# Fitting a Minibinder to the Strands of Sm D2

An exposed protein sheet poses a mixed chemical problem: a partner has to cover its nonpolar side chains while accommodating the charged groups beside them. The target here was such a surface on small nuclear ribonucleoprotein Sm D2 from Basidiomycota.

Target sequence: MSQYVNVPRSDLDEGQLRELEQYEIAQGPLSVLQQAVRNHSQVLISLRNNKKLLARVKAFDRHSNMVLENVKEMWTEVPKSKSKKPVHKDRFISKMFLRGDSVVLVLRNIA

Starting minibinder, 75 residues: SPRRLSPSERRQARILASLSPEEREEILRFVAAGGRPSGDPDDGFYRALYEVFREIDPNFSVELLRELIRIIREQ

The target's strands presented K58, A59, F60, D61, N65, M66, V67, K95, M96 and F97, and its loops added R62, H63 and R99. In the starting model, binder helix 3 lay against the strands, with further contacts from helix 1, helix 2 and the loop between them.

Each candidate was compared with the baseline, meaning the best design up to that point. All structures were modeled, and the effects on binding were estimated from them without any experimental test.

## 1. E51->K

The change E51->K, in binder helix 3, was predicted to diminish binding. The glutamate had formed a salt bridge with target K95, whereas the lysine variant could not be placed reliably on the target. Reversing the charge probably turned an attraction into a repulsion near target K95 and K58. The starting design remained the baseline.

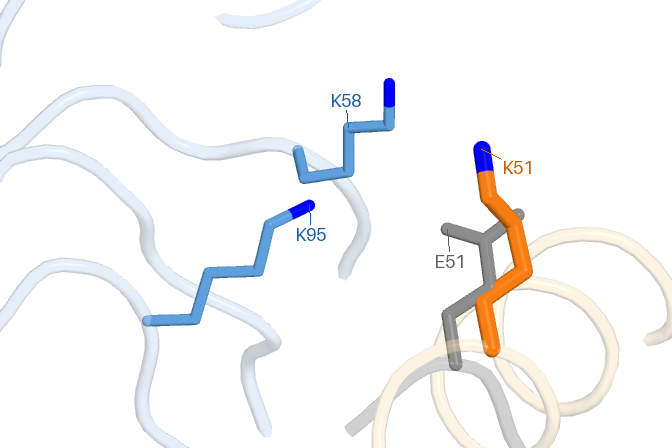
E51->K is shown near target K58 and K95, with the old side chain in gray, the new one in orange and target residues in blue. Dashes in these pictures mark polar contacts in a single prediction; some don't hold up in repeat predictions, and the text doesn't count them.

## 2. A48->V

Computed binding went down with A48->V, also in helix 3. The alanine's methyl group had rested against target V67, and no dependable binding arrangement emerged with valine. The branched side chain may have needed more room than the gap between helix and sheet allowed, so alanine was retained.

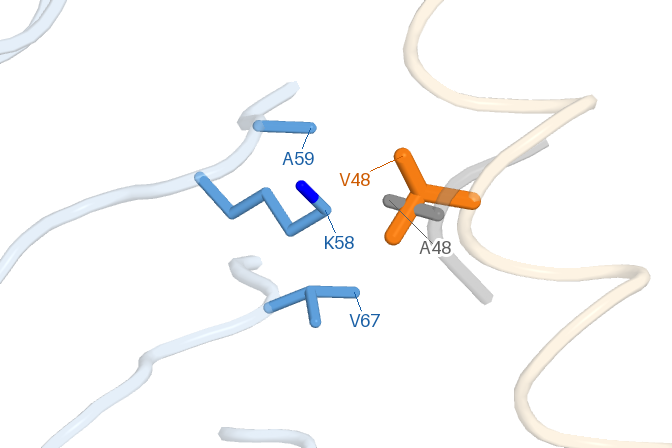
A48->V is shown beside target K58, A59 and V67.

## 3. S18->V

The candidate carrying S18->V in helix 1 came out behind in the prediction. Serine had touched target F97 and R99, at a boundary between aromatic and charged surface. The variant's placement was uncertain, leaving no new contacts to interpret, but a small polar residue plausibly suited that boundary better than a branched nonpolar one. The change was dropped.

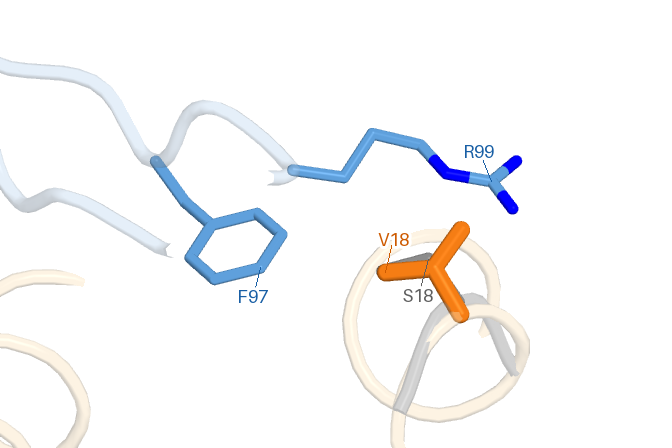
S18->V is shown near target F97 and R99, with the variant laid onto the earlier design's pose.

## 4. L19->K

L19->K, in the loop after binder helix 1, was expected to reduce affinity sharply. Leucine had lain against the ring of target F97, and with lysine the model gave no trustworthy complex. A likely reason was that a hydrophobic contact had been traded for a charge that is costly to remove from water, with the positive target R99 also nearby. Leucine stayed.

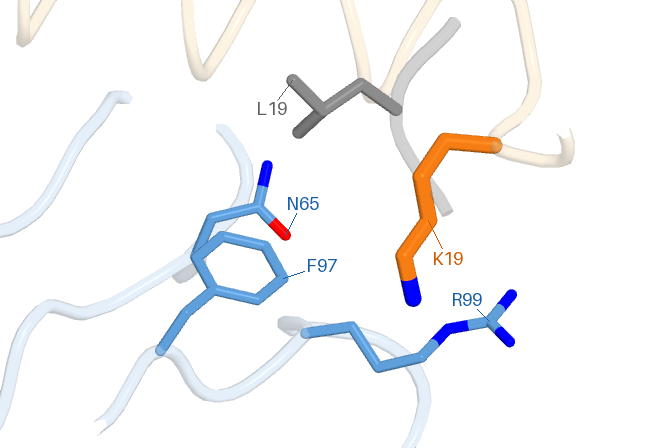
L19->K is superimposed on the earlier pose beside target N65, F97 and R99.

## 5. V52->A

Shortening a helix 3 side chain through V52->A was predicted to diminish binding. Valine had made contact with target V67 and K95, while the alanine variant had no well-defined position on the target. A lone methyl group was presumably too short to span the gap to the sheet. The baseline was unchanged.

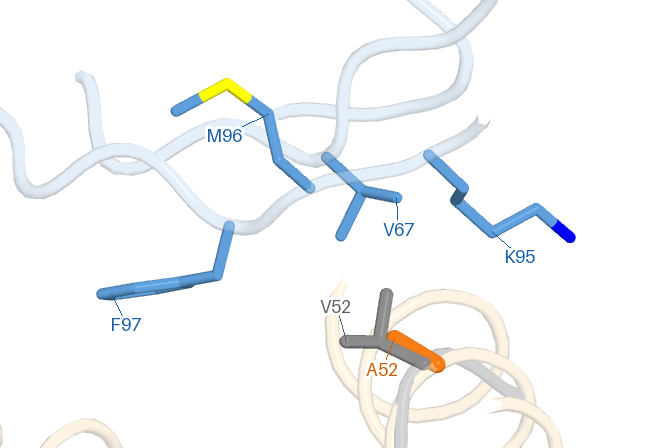
V52->A is overlaid on the earlier pose with target V67, K95, M96 and F97.

## 6. V52->L

With V52->L, computed binding went up substantially. Where valine had met target V67 and K95, leucine lay along target K95, M96 and F97. Elsewhere, binder S18 gained a backbone hydrogen bond to target R99 and binder D42 came against target D61, although binder L49 lost contact with target F97.

Taken with the alanine result, this suggested that position 52 needed enough nonpolar reach to cover that strand. Leucine's greater tendency to form helices may also have helped. This candidate became the baseline.

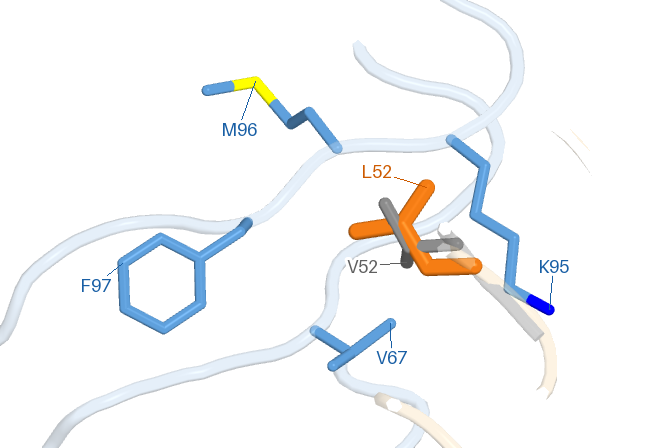
V52->L is shown against target V67, K95, M96 and F97.

## 7. E23->Y

In helix 2, E23->Y was expected to reduce affinity. The baseline's glutamate sat close to the like charge of target D61, but it also touched target H63 and formed hydrogen bonds with target H63 and N65. Tyrosine instead leaned on and hydrogen-bonded to target D61, and the salt bridge from binder E51 to target K95 disappeared.

Relieving an apparent repulsion seemingly did not make up for the combined losses, which illustrates why a residue must be judged by all its neighbors. Glutamate was kept.

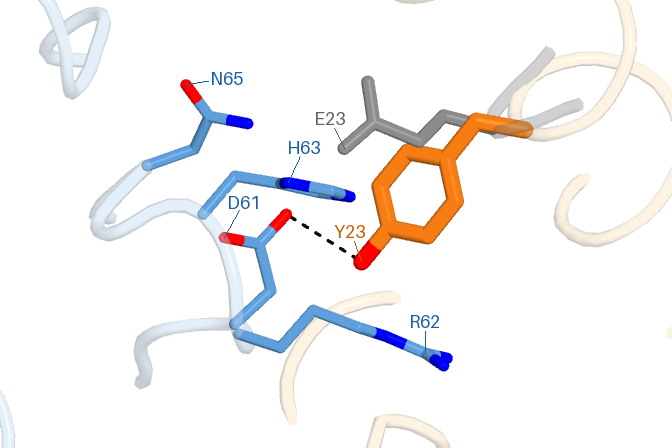
E23->Y is shown among target D61, R62, H63 and N65.

## 8. F45->S

The helix 3 change F45->S came out far behind in the prediction. Phenylalanine had occupied the middle of the site, contacting target A59, F60, D61, N65, M66, V67 and F97. With serine, no credible docking arrangement was found. Replacing the broad ring with a small hydroxyl-bearing group probably removed a central anchor, and the change was discarded.

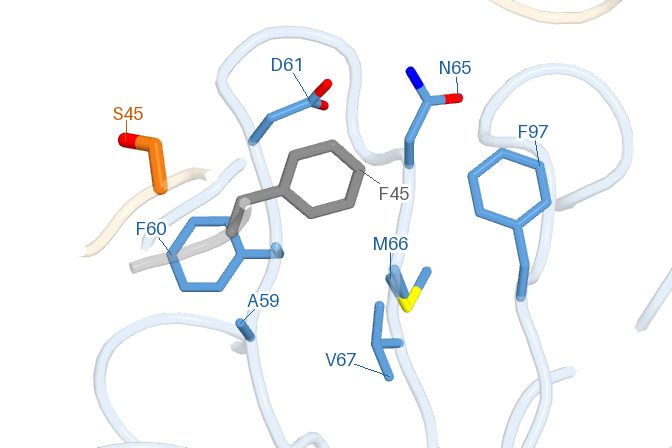
F45->S is laid onto the earlier pose amid target residues including F60, D61, N65, V67 and F97.

## 9. L19->F

Computed binding stayed about level with L19->F. Phenylalanine in the binder loop met target F97 as leucine had, while binder E23 lost its hydrogen bond to target N65. Considered alongside the lysine variant, this implied that hydrophobic character mattered more at position 19 than exact shape. The ring offered no clear advantage, so the baseline kept leucine.

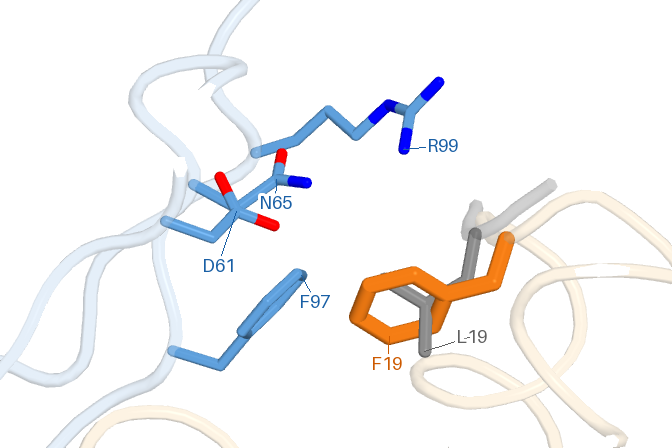
L19->F is shown near target D61, N65, F97 and R99.

## 10. L52->F

L52->F left the expected affinity essentially unchanged. The ring covered the same target residues as leucine, K95, M96 and F97, consistent with either large nonpolar side chain having sufficient reach from helix 3.

The backbone hydrogen bond between binder S18 and target R99 was lost, as was the salt bridge between binder E51 and target K95. That bridge therefore looked dispensable here, hinting that E51->K had suffered partly from the added positive charge. L52 was carried forward.

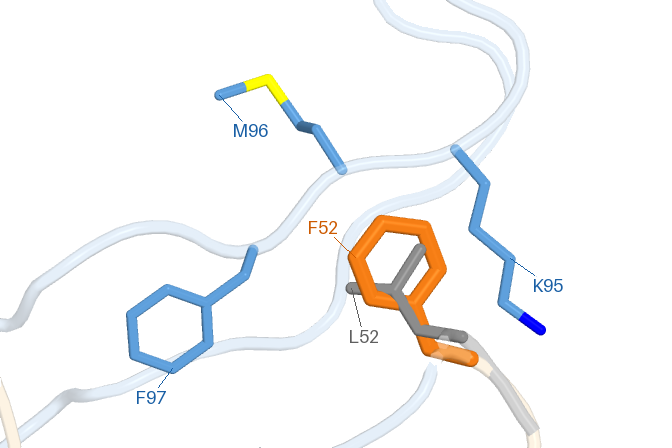
L52->F is shown alongside target K95, M96 and F97.

## 11. F45->V

F45->V was predicted to diminish binding greatly. Valine still reached target F60 and D61, but the ring's contacts with target A59, N65, M66, V67 and F97 were gone. Binder L49 regained contact with target F97, and binder D42 now sat near the like charge of target D61. Nonpolar character alone appeared insufficient at this central position without the breadth of the ring. Phenylalanine remained.

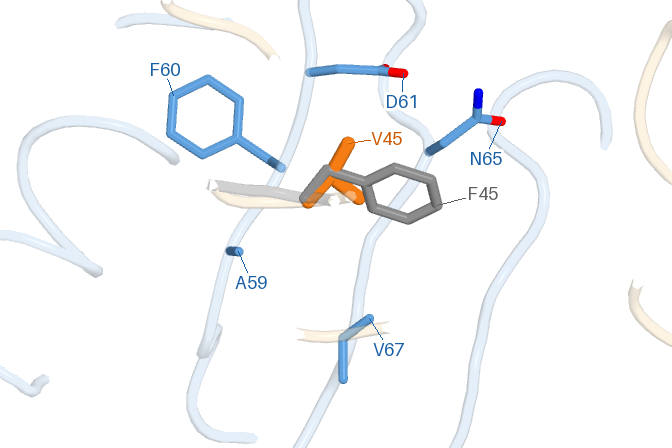
F45->V is shown with target A59, F60, D61, N65 and V67, with the old binder laid onto the new pose.

## 12. E55->H

Computed binding went down steeply with E55->H in helix 3. Glutamate had both rested against target K95 and formed a salt bridge with it; histidine preserved the contact without the charge pairing. Binder E51 also lost its bridge to that lysine, and binder F45 no longer touched target A59.

Histidine is mostly uncharged at neutral pH, and leaving target K95 without either acidic partner was a plausible cause of the decline. The baseline kept E55.

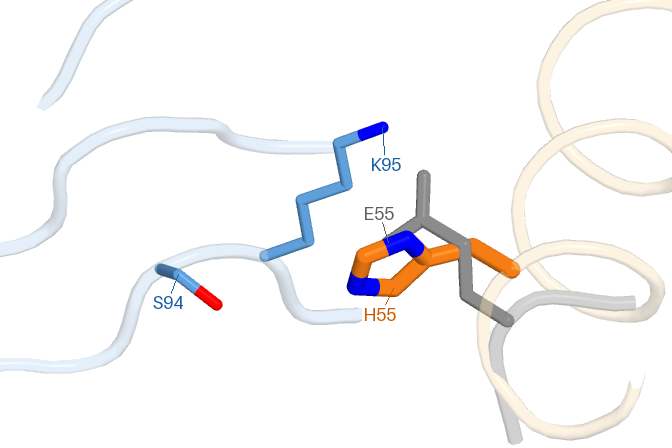
E55->H is shown next to target S94 and K95.

## 13. A48->Y

A48->Y was expected to reduce affinity severely. Alanine had fitted against target V67, but the tyrosine variant yielded no convincing bound structure. Both larger residues tried here had thus fallen behind their respective baselines, which suggested that helix 3 passed too close to the sheet to admit extra bulk. Alanine was again retained.

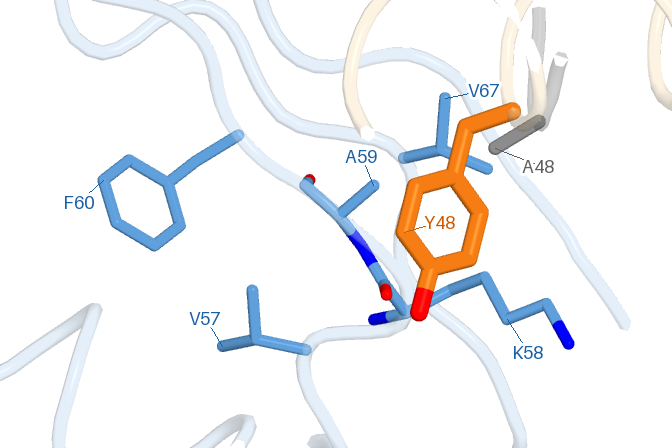
A48->Y is superimposed on the earlier pose near target V57, K58, A59, F60 and V67.

## 14. F45->H

The candidate with F45->H fell far behind the baseline in the prediction. Phenylalanine had spread across the target's strands, whereas the histidine variant's orientation was too uncertain to assign contacts. Histidine is aromatic, but smaller and much more polar. Together with serine and valine, it pointed to a need for both size and hydrophobicity at position 45, and F45 stayed.

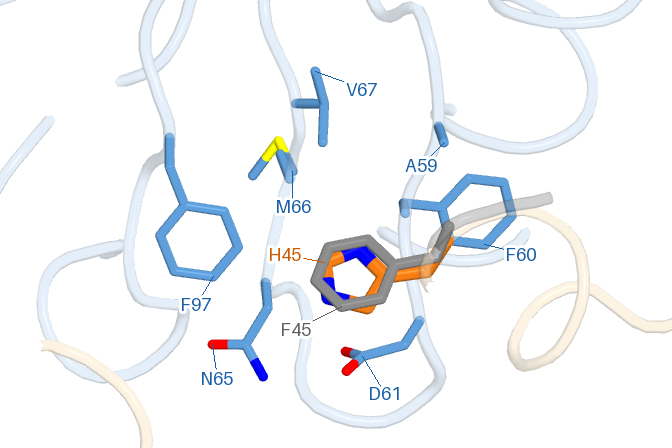
F45->H is shown with target residues including F60, D61, N65, V67 and F97.

## 15. G44->L

G44->L, in helix 3, was predicted to boost binding. Glycine had only grazed target A59, and leucine supplied a side chain that settled against it. Binder S18 and L49 gained contacts with target F97, and binder E22 formed a salt bridge with target R62. In exchange, the hydrogen bonds from binder S18 to target R99 and from binder E23 to target N65 were lost, along with the contact between binder D42 and target D61.

Added nonpolar coverage may have been responsible, as may a steadier helix once the flexible glycine was replaced. This candidate, carrying G44->L + V52->L, became the baseline.

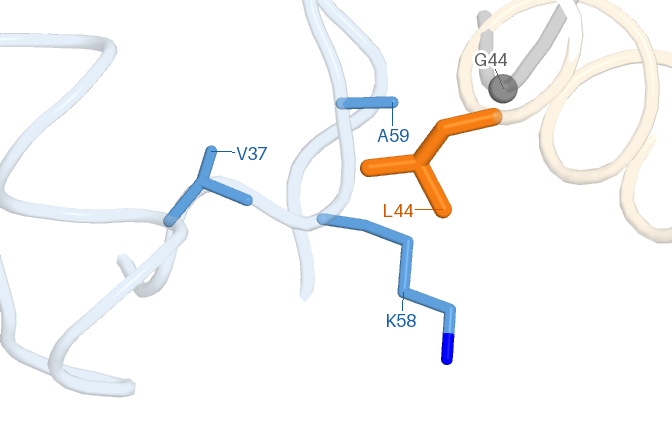
G44->L is shown near target V37, K58 and A59.

## 16. I27->F

The helix 2 change I27->F came out ahead in the prediction. Neither isoleucine nor phenylalanine made persistent contact with the target, so the contacts did not explain the gain. An effect on the binder's internal packing was possible but unproven. The change was adopted into the baseline.

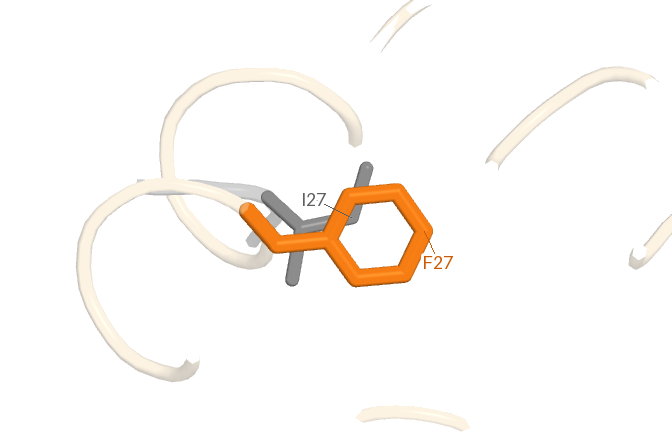
I27->F is shown with no target residue close enough to be drawn.

## The resulting design

The best design overall carried I27->F + G44->L + V52->L. It came out far ahead of the start in predicted binding, and its interface was modeled with confidence.

Final sequence: SPRRLSPSERRQARILASLSPEEREEFLRFVAAGGRPSGDPDDLFYRALYELFREIDPNFSVELLRELIRIIREQ

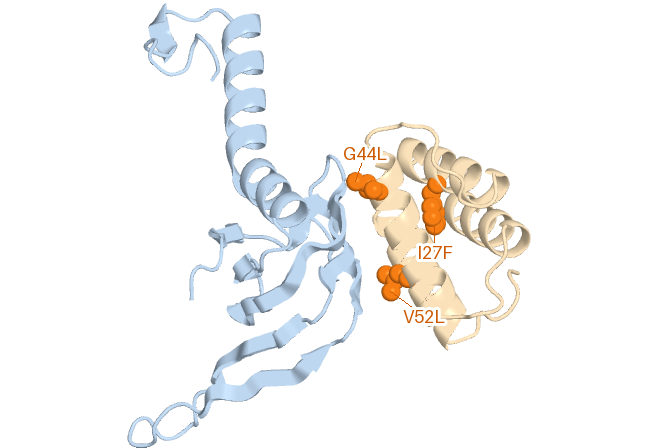
The whole final complex is shown with the target in pale blue, the binder in pale orange and the side chains that differ from the start as orange spheres.

## What this target wants from a binder

The predictions favored a hydrophobic center built on binder helix 3: phenylalanine at position 45, a large nonpolar residue such as leucine or phenylalanine at 52, and a small alanine at 48 opposite target V67. Binder I15, S18, L19 and L49 gathered around target F97, with serine preferred to valine at 18 and either leucine or phenylalanine acceptable at 19. Leucine at 44 and phenylalanine at 27 were also favored, perhaps indirectly, since neither was among the final model's steady contacts.

Around that center, the predictions favored acidic binder residues facing the target's positive charges, especially E55 opposite target K95. Binder E26 and D42 paired with target R62 in the final model, though neither was varied. The changes to avoid were a smaller or more polar residue at 45, added bulk at 48, a short side chain at 52, lysine at 19 or 51, tyrosine at 23, and loss of the negative charge at 55.